Mutating a minibinder against a hemerythrin domain-containing protein

The target, a hemerythrin domain-containing protein from Chitinilyticum: MKRSPELIHFSREHHPALVLAKRIQRAQDGDLDALLPSAAFLDELERHFAAEEAQFALQLGGLAQLASRFNAEHASLRALMHKLHAGDVTALPEFGLLLEAHVRFEERELFPALEADVDGETGFFNSLLNRQGKSPGSAGVAVEV

The starting binder: SRKEKLEKMLERMRKFLKKMKEKGASEDNIEIFMDLIDDFIESIDNGEWEAYYMEVETLFFIYKEEFGL

In silico complex, binder last:
Amino acid sequence: MKRSPELIHFSREHHPALVLAKRIQRAQDGDLDALLPSAAFLDELERHFAAEEAQFALQLGGLAQLASRFNAEHASLRALMHKLHAGDVTALPEFGLLLEAHVRFEERELFPALEADVDGETGFFNSLLNRQGKSPGSAGVAVEV
Amino acid sequence: SRKEKLEKMLERMRKFLKKMKEKGASEDNIEIFMDLIDDFIESIDNGEWEAYYMEVETLFFIYKEEFGL
């Protein structure tokens, strides 16, 4: 079992986020000022979110509950990132917890679902073929890669 | 068998953790990997192991690049 080629670069980008999240969690009883992420880090994270949203748009249309969580967590993280951009270190504890939880959600729940429902095309083609009176379920169900 | 596959993965993870420590991996990377070991063990017990197995393989890929393993 391997992460698909179309997703592996997102998994690479998740690693620096997990490192920051662990540092924030470890320092919850200490001074958080030194852990304020750079503007460059926050800009990269925004680009990561935008790329995921663009790449997953078609498949998420067929995965309503996962799509709802994905979009809600991106929105919550963006709100915290706005505070961090402004230098508000009081946002760090919630940011670290939510960032780790979001990465775990993507790696453990979202990405496996995206890999199982390649492009969402099976359901779409089956719907089109059913409209034409054919039986795509028996003939059109291919082994998904 | 499935049991053998999962036990083999745990042994791979334990050996990899030892190599990470020998190569001087950061405390952060050690904690991330140790948390994944714990989560993978729990996933075997609750029968939801497949996504975690894939996450382990992904992390091996990333860390082999990072640590030259």
């Amino acid at each position: 079992m391997k992460r698909s080629p179309e997703l592996i670069h997102f998994s690479r980008e998740h690693h620096p986020a997990l490192v920051l999240a662990k540092r924030i969690q470890r320092a919850q009883d200490g001074d958080l000022d030194a852990l304020l992420p750079s503007a460059a880090f926050l800009d990269e994270l925004e680009r990561h979110f935008a790329a995921e949203e663009a790449q997953f748009a078609l498949q998420l249309g067929g995965l309503a509950q996962l799509a709802s969580r994905f979009n809600a967590e991106h929105a919550s993280l963006r709100a915290l990132m706005h505070k961090l951009h402004a230098g508000d270190v009081t946002a760090l504890p919630e940011f670290g917890l939510l960032l780790e939880a979001h990465v775990r959600f993507e790696e453990r729940e979202l990405f496996p679902a995206l890999e199982a429902d390649v492009d969402g095309e099976t359901g779409f083609f089956n719907s089109l073929l059913n409209r034409q009176g054919k039986s795509p379920g028996s003939a059109g169900v291919a082994v998904e890669v | 068998s499935r049991k053998e596959k999962l036990e083999k993965m745990l042994e791979r993870m334990r050996k990899f953790l030892k190599k990470m420590k020998e190569k001087g991996a950061s405390e952060d990377n050690i904690e991330i990997f140790m948390d994944l070991i714990d989560d993978f063990i729990e996933s075997i017990d609750n029968g939801e192991w497949e996504a975690y197995y894939m996450e382990v393989e992904t992390l091996f890929f990333i860390y082999k690049e990072e640590f030259g393993l």

All structures and binding outcomes here are computed, and none has been checked by experiment.

What happens when the binder changes from Y to S at position 53, where the ring rests against the target's M1?

Prediction: Computed binding goes down, so the starting design remains the current lead. S53 makes no lasting target contact, and the binder's M54 loses the target's K2. Serine is probably too small to cover the target's N-terminus.

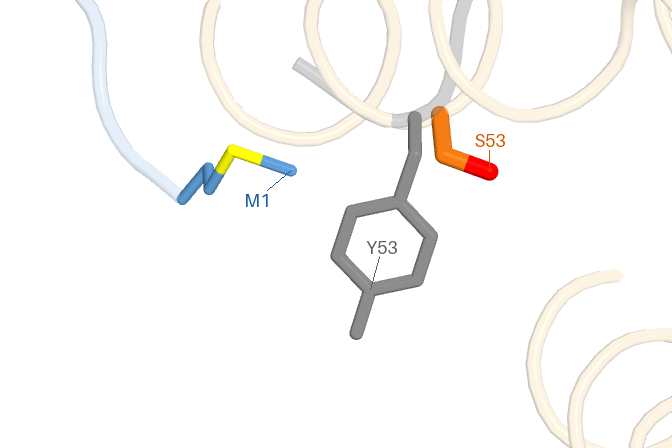
Y to S at position 53 near the target's M1, with the old side chain gray, the new one orange and target residues blue. Dashes in these pictures mark polar contacts in a single prediction; the text counts only contacts that most of the models share.

The binder's I32 sits against the target's H15, L18, V19 and K22. What does I to Y at position 32 do?

Prediction: The mutant is predicted to bind more weakly and is dropped. Y32 touches the same residues, but despite new contacts elsewhere, the binder's D35 and D39 lose their salt bridges to the target's K22 and R108. The bulkier ring may shift the binder's second helix.

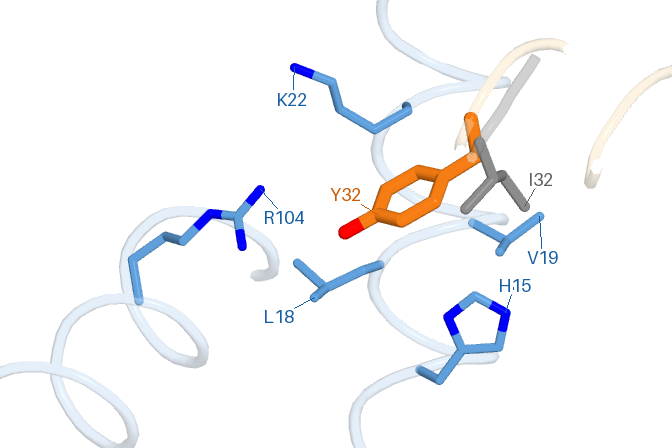
I to Y at position 32 with the target's H15, L18, V19, K22 and R104, the old binder overlaid on the new pose.

How about E to Y at position 65, where the binder forms a salt bridge with the target's R12?

Prediction: Computed binding goes up, and this mutant becomes the current lead. Y65 has no steady target contact, and the binder's T58 loses the target's R3. However, the binder's E66 takes over R12 and its F67 reaches the target's H15, so the gain may come from these neighbors.

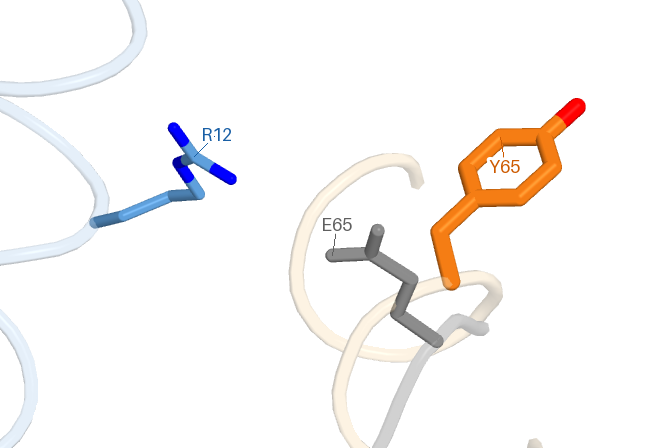
E to Y at position 65 with the target's R12.

The binder's F60, in its third helix, has no consistent contact with the target. What follows from F to I at position 60?

Prediction: Predicted binding is stronger, and the mutation joins Y65 in the current lead. I60 also stays clear of the target. The binder's T58 regains the target's R3, while its E27 and I32 lose touch with R26 and K22. These contacts do not explain the gain.

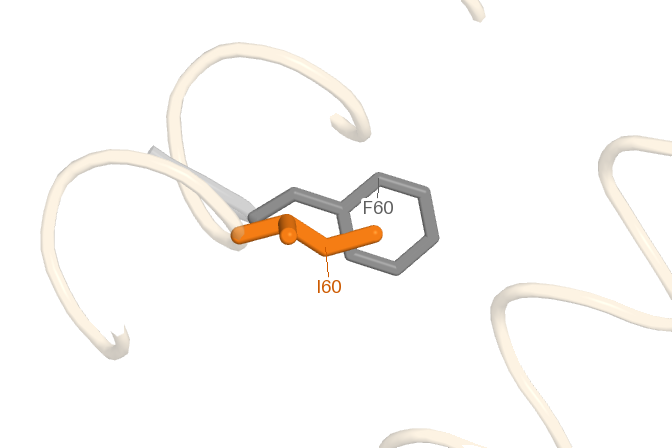
F to I at position 60, with no target residue near enough to draw.

What comes of E to A at position 55, where the binder lies against the target's R108 and forms a salt bridge with it?

Prediction: Computed binding goes down sharply, and the current lead keeps E55. The mutant cannot be placed reliably on the target. Alanine has neither charge nor reach, which suggests that the glutamate anchors the binder at this basic patch.

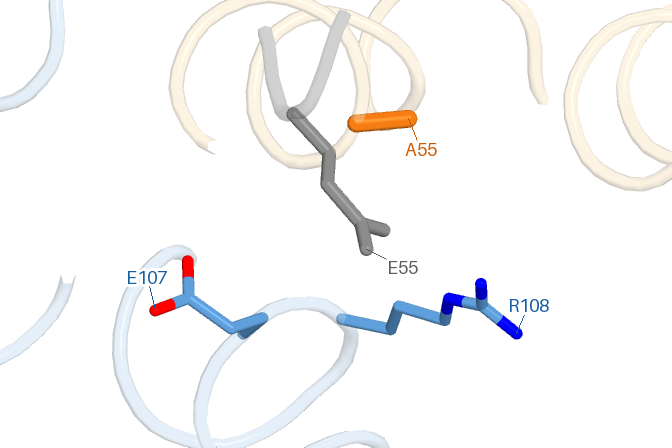
E to A at position 55, overlaid on the earlier design's pose with the target's E107 and R108.

The binder's E66 leans on the target's R12 and pairs with its charge. How does E to I at position 66 fare?

Prediction: This mutant is predicted to bind more weakly and is set aside. I66 only grazes the target's H15, which the binder's I32 and F67 no longer touch. Leaving R12 without its acidic partner probably accounts for some of the loss.

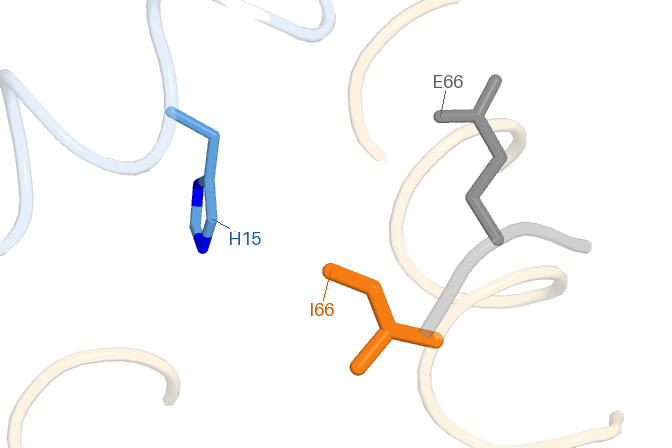
E to I at position 66 with the target's H15, the old binder overlaid on the new pose.

What about E to R at position 57, where the binder just brushes the target's M1 and K2?

Prediction: Computed binding holds about level, and the current lead stands. R57 forms a hydrogen bond to the backbone of the target's M1, and the binder's E55 gains contact with the target's E107. Charge seems to matter little at this edge.

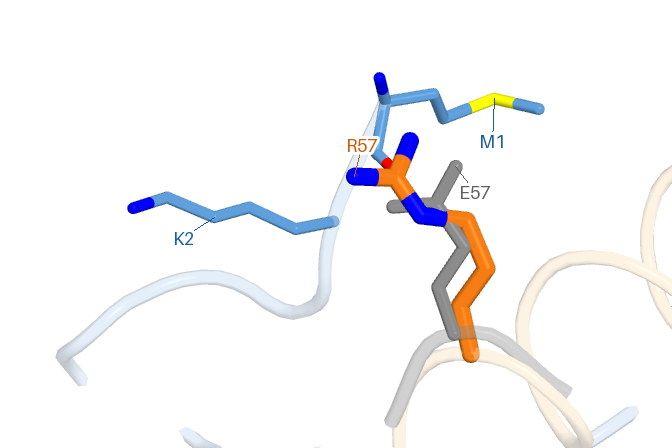
E to R at position 57 with the target's M1 and K2.

The binder's M54 contacts the target's M1, K2, R3 and E115. What is the effect of M to I at position 54?

Prediction: The mutant is predicted to bind more tightly and becomes the current lead, keeping I60 and Y65. I54 holds M1, K2 and R3 but gives up E115, while the binder's T58 gains the target's I8. A shorter, stiffer hydrophobic side chain may seat the helix more snugly.

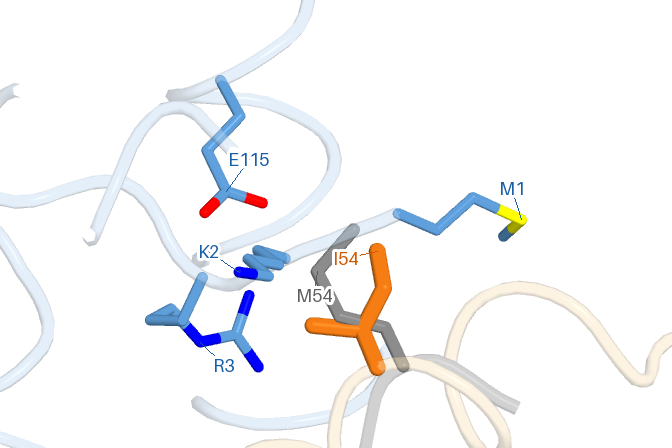
M to I at position 54 with the target's M1, K2, R3 and E115.

The binder's E55 now forms salt bridges with the target's R104 and R108. What does E to K at position 55 bring?

Prediction: Predicted binding is much weaker, so the mutation is discarded. No dependable arrangement of the complex emerges. Like alanine, lysine removes the negative charge, and it probably adds repulsion from the arginines.

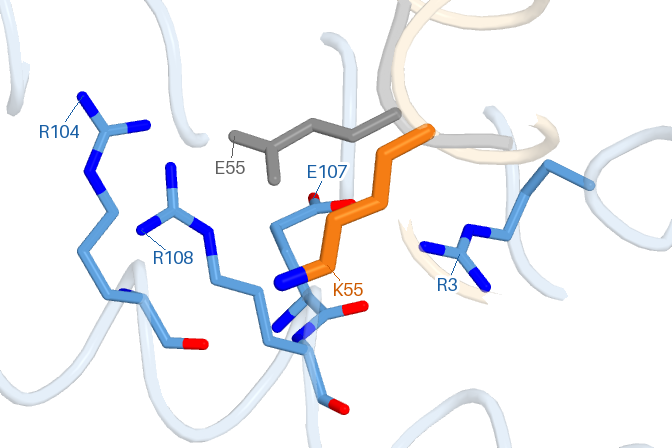
E to K at position 55, overlaid on the earlier design's pose with the target's R3, R104, E107 and R108.

What happens with E to D at position 31, the binder's side of a salt bridge to the target's R26?

Prediction: There is little change in computed binding, and the current lead keeps E31. D31 preserves the bridge, and the binder's E27 also pairs with R26, though its D35 comes near the like-charged target residue E100. Either acid appears able to reach the long, flexible arginine.

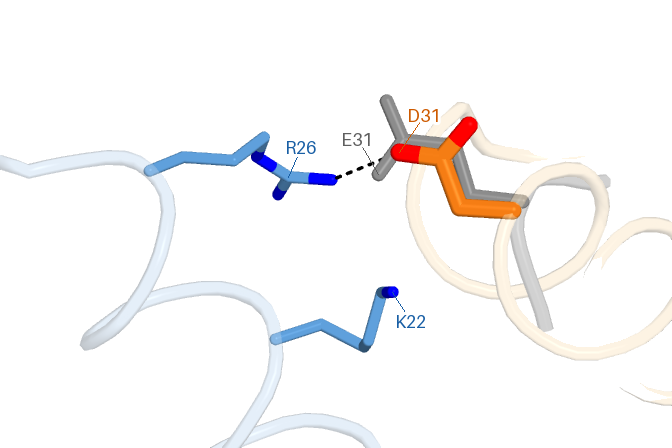
E to D at position 31 with the target's K22 and R26.

The binder's A51 rests on the target's R108. How does A to G at position 51 turn out?

Prediction: Predicted binding is about the same, and the mutation is not kept. G51 only skims the target's E107, R108 and P112. The binder's E55 trades its R104 bridge for contact with E107, and its T58 loses the target's I8. The alanine's methyl group apparently contributes little.

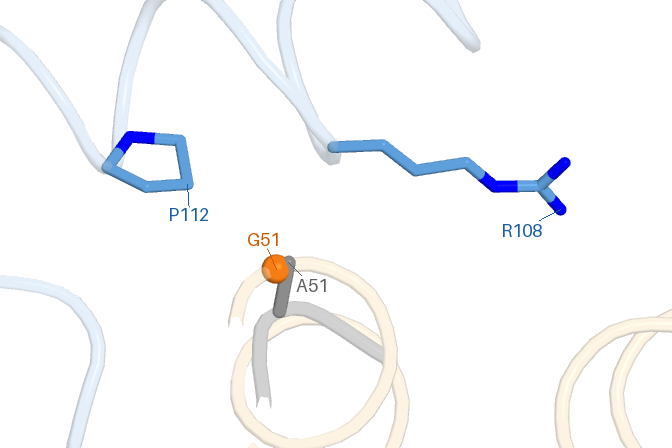
A to G at position 51 with the target's R108 and P112.

What does D to E at position 28 do, given that the binder's aspartate touches the target's V19 and forms salt bridges with R23 and R26?

Prediction: Computed binding hardly moves, leaving the current lead in place. E28 lies along V19, K22 and R23 and keeps the R23 bridge, but not the one to R26. The added contact may offset the lost pairing.

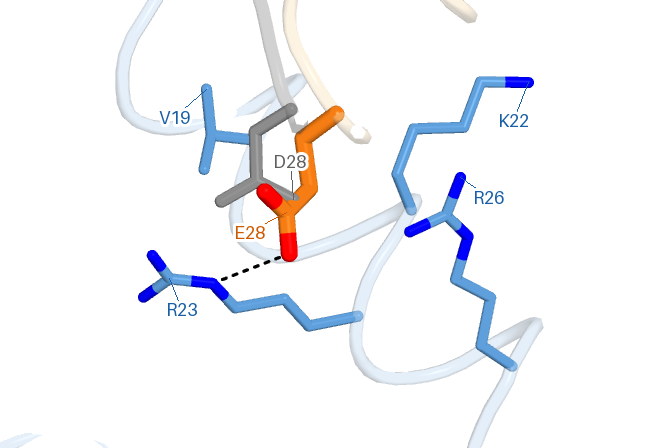
D to E at position 28 with the target's V19, K22, R23 and R26.

What follows from E to W at position 55, where the binder's glutamate pairs with the target's R104 and R108?

Prediction: The mutant is predicted to bind far more weakly, and E55 stays. W55 lies against R104, E107 and R108. The binder's D39 switches its salt bridge from R108 to R104, and its Y52 forms a hydrogen bond to R108. Taken with alanine and lysine, this suggests that the position needs negative charge and that bulk is no substitute.

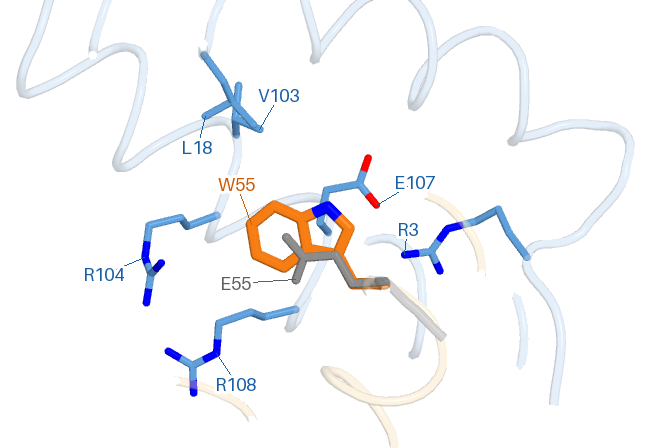
E to W at position 55 with the target's R3, L18, V103, R104, E107 and R108.

The binder's D35 forms a salt bridge with the target's K22. What comes of D to I at position 35?

Prediction: Computed binding goes down steeply, and the current lead is unchanged. Where the mutant would sit on the target is uncertain. Isoleucine cannot pair with lysine, so the lost salt bridge is a likely cause.

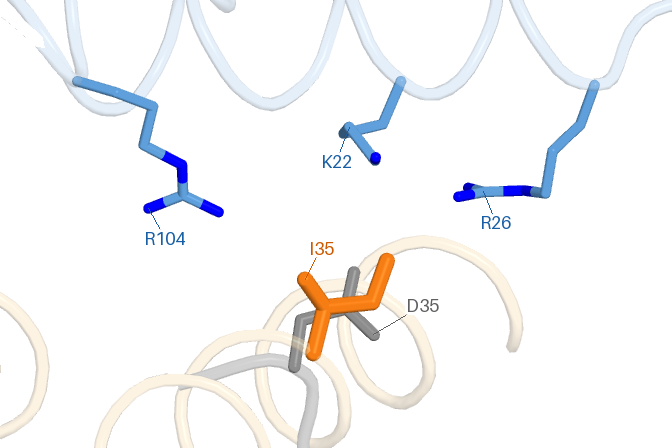
D to I at position 35 with the target's K22, R26 and R104.

How about E to N at position 57, where the binder makes only glancing contact with the target's M1?

Prediction: The mutant is predicted to bind about as well as the current lead, which is retained. N57 forms a hydrogen bond to the M1 backbone, as arginine does. Acidic, basic and neutral side chains perform alike, perhaps because that bond merely replaces one to water.

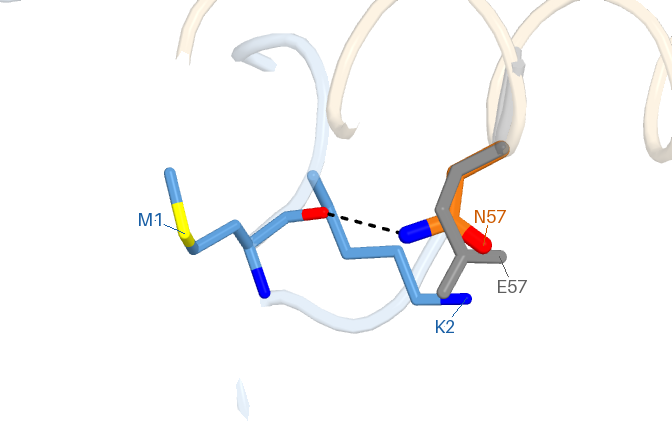
E to N at position 57 with the target's M1 and K2.

The binder's F61 sits against the target's I8. What is the effect of F to N at position 61?

Prediction: Computed binding stays much the same, and the current lead keeps F61. N61 has no regular target contact, and the binder's E55 loses its bridge to the target's R104. The ring's hydrophobic contact therefore looks dispensable.

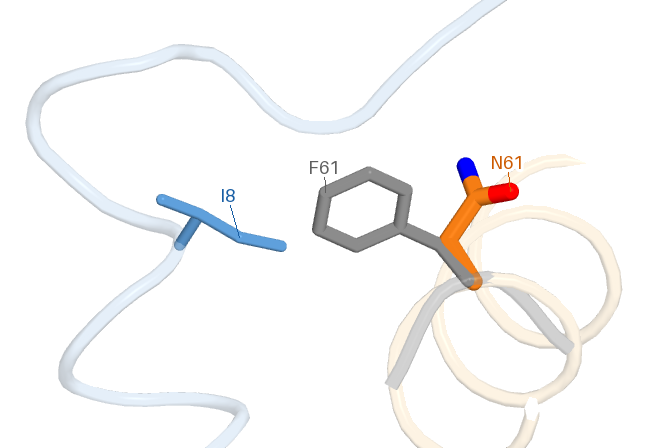
F to N at position 61 with the target's I8.

What does Y to A at position 52 do, where the binder's ring lies against the target's R108?

Prediction: Predicted binding is far weaker, and the mutant is set aside. A52 makes no stable target contact, and the binder adopts a different pose. The ring may hold R108 beside the binder's D39 and E55, or it may support the binder's own fold.

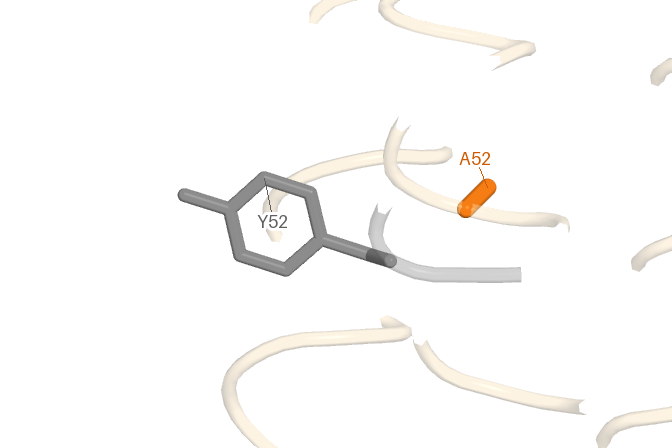
Y to A at position 52, the old binder overlaid on the new pose, with no target residue near enough to draw.

The best design overall carries M to I at position 54, F to I at position 60 and E to Y at position 65, and is predicted to bind far more tightly than the start: SRKEKLEKMLERMRKFLKKMKEKGASEDNIEIFMDLIDDFIESIDNGEWEAYYIEVETLIFIYKYEFGL

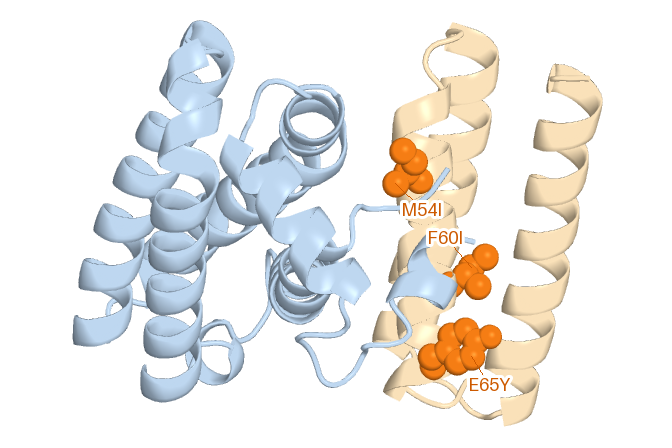
The whole final complex, with the target pale blue, the binder pale orange and side chains that differ from the start as orange spheres.

The predictions favor a binder that meets this target's basic residues with acids. The clearest needs are E55 facing the target's R104 and R108, and D35 facing K22, followed by E66 at R12. The binder's D28 and E31 pair with the target's R23 and R26, and each tolerates the other acid.

Around these charges, the predictions favor the binder's Y52 against the target's R108, Y53 against M1, and isoleucine at position 54 against M1, K2 and R3 and at position 32 against H15, L18 and V19. I60 and Y65 help computed binding without steady target contacts of their own, while positions 51, 57 and 61 tolerate the changes tried. The changes to avoid are removing the negative charge at positions 35, 55 or 66, trading the rings at 52 or 53 for small side chains, and putting a bulky ring at 32.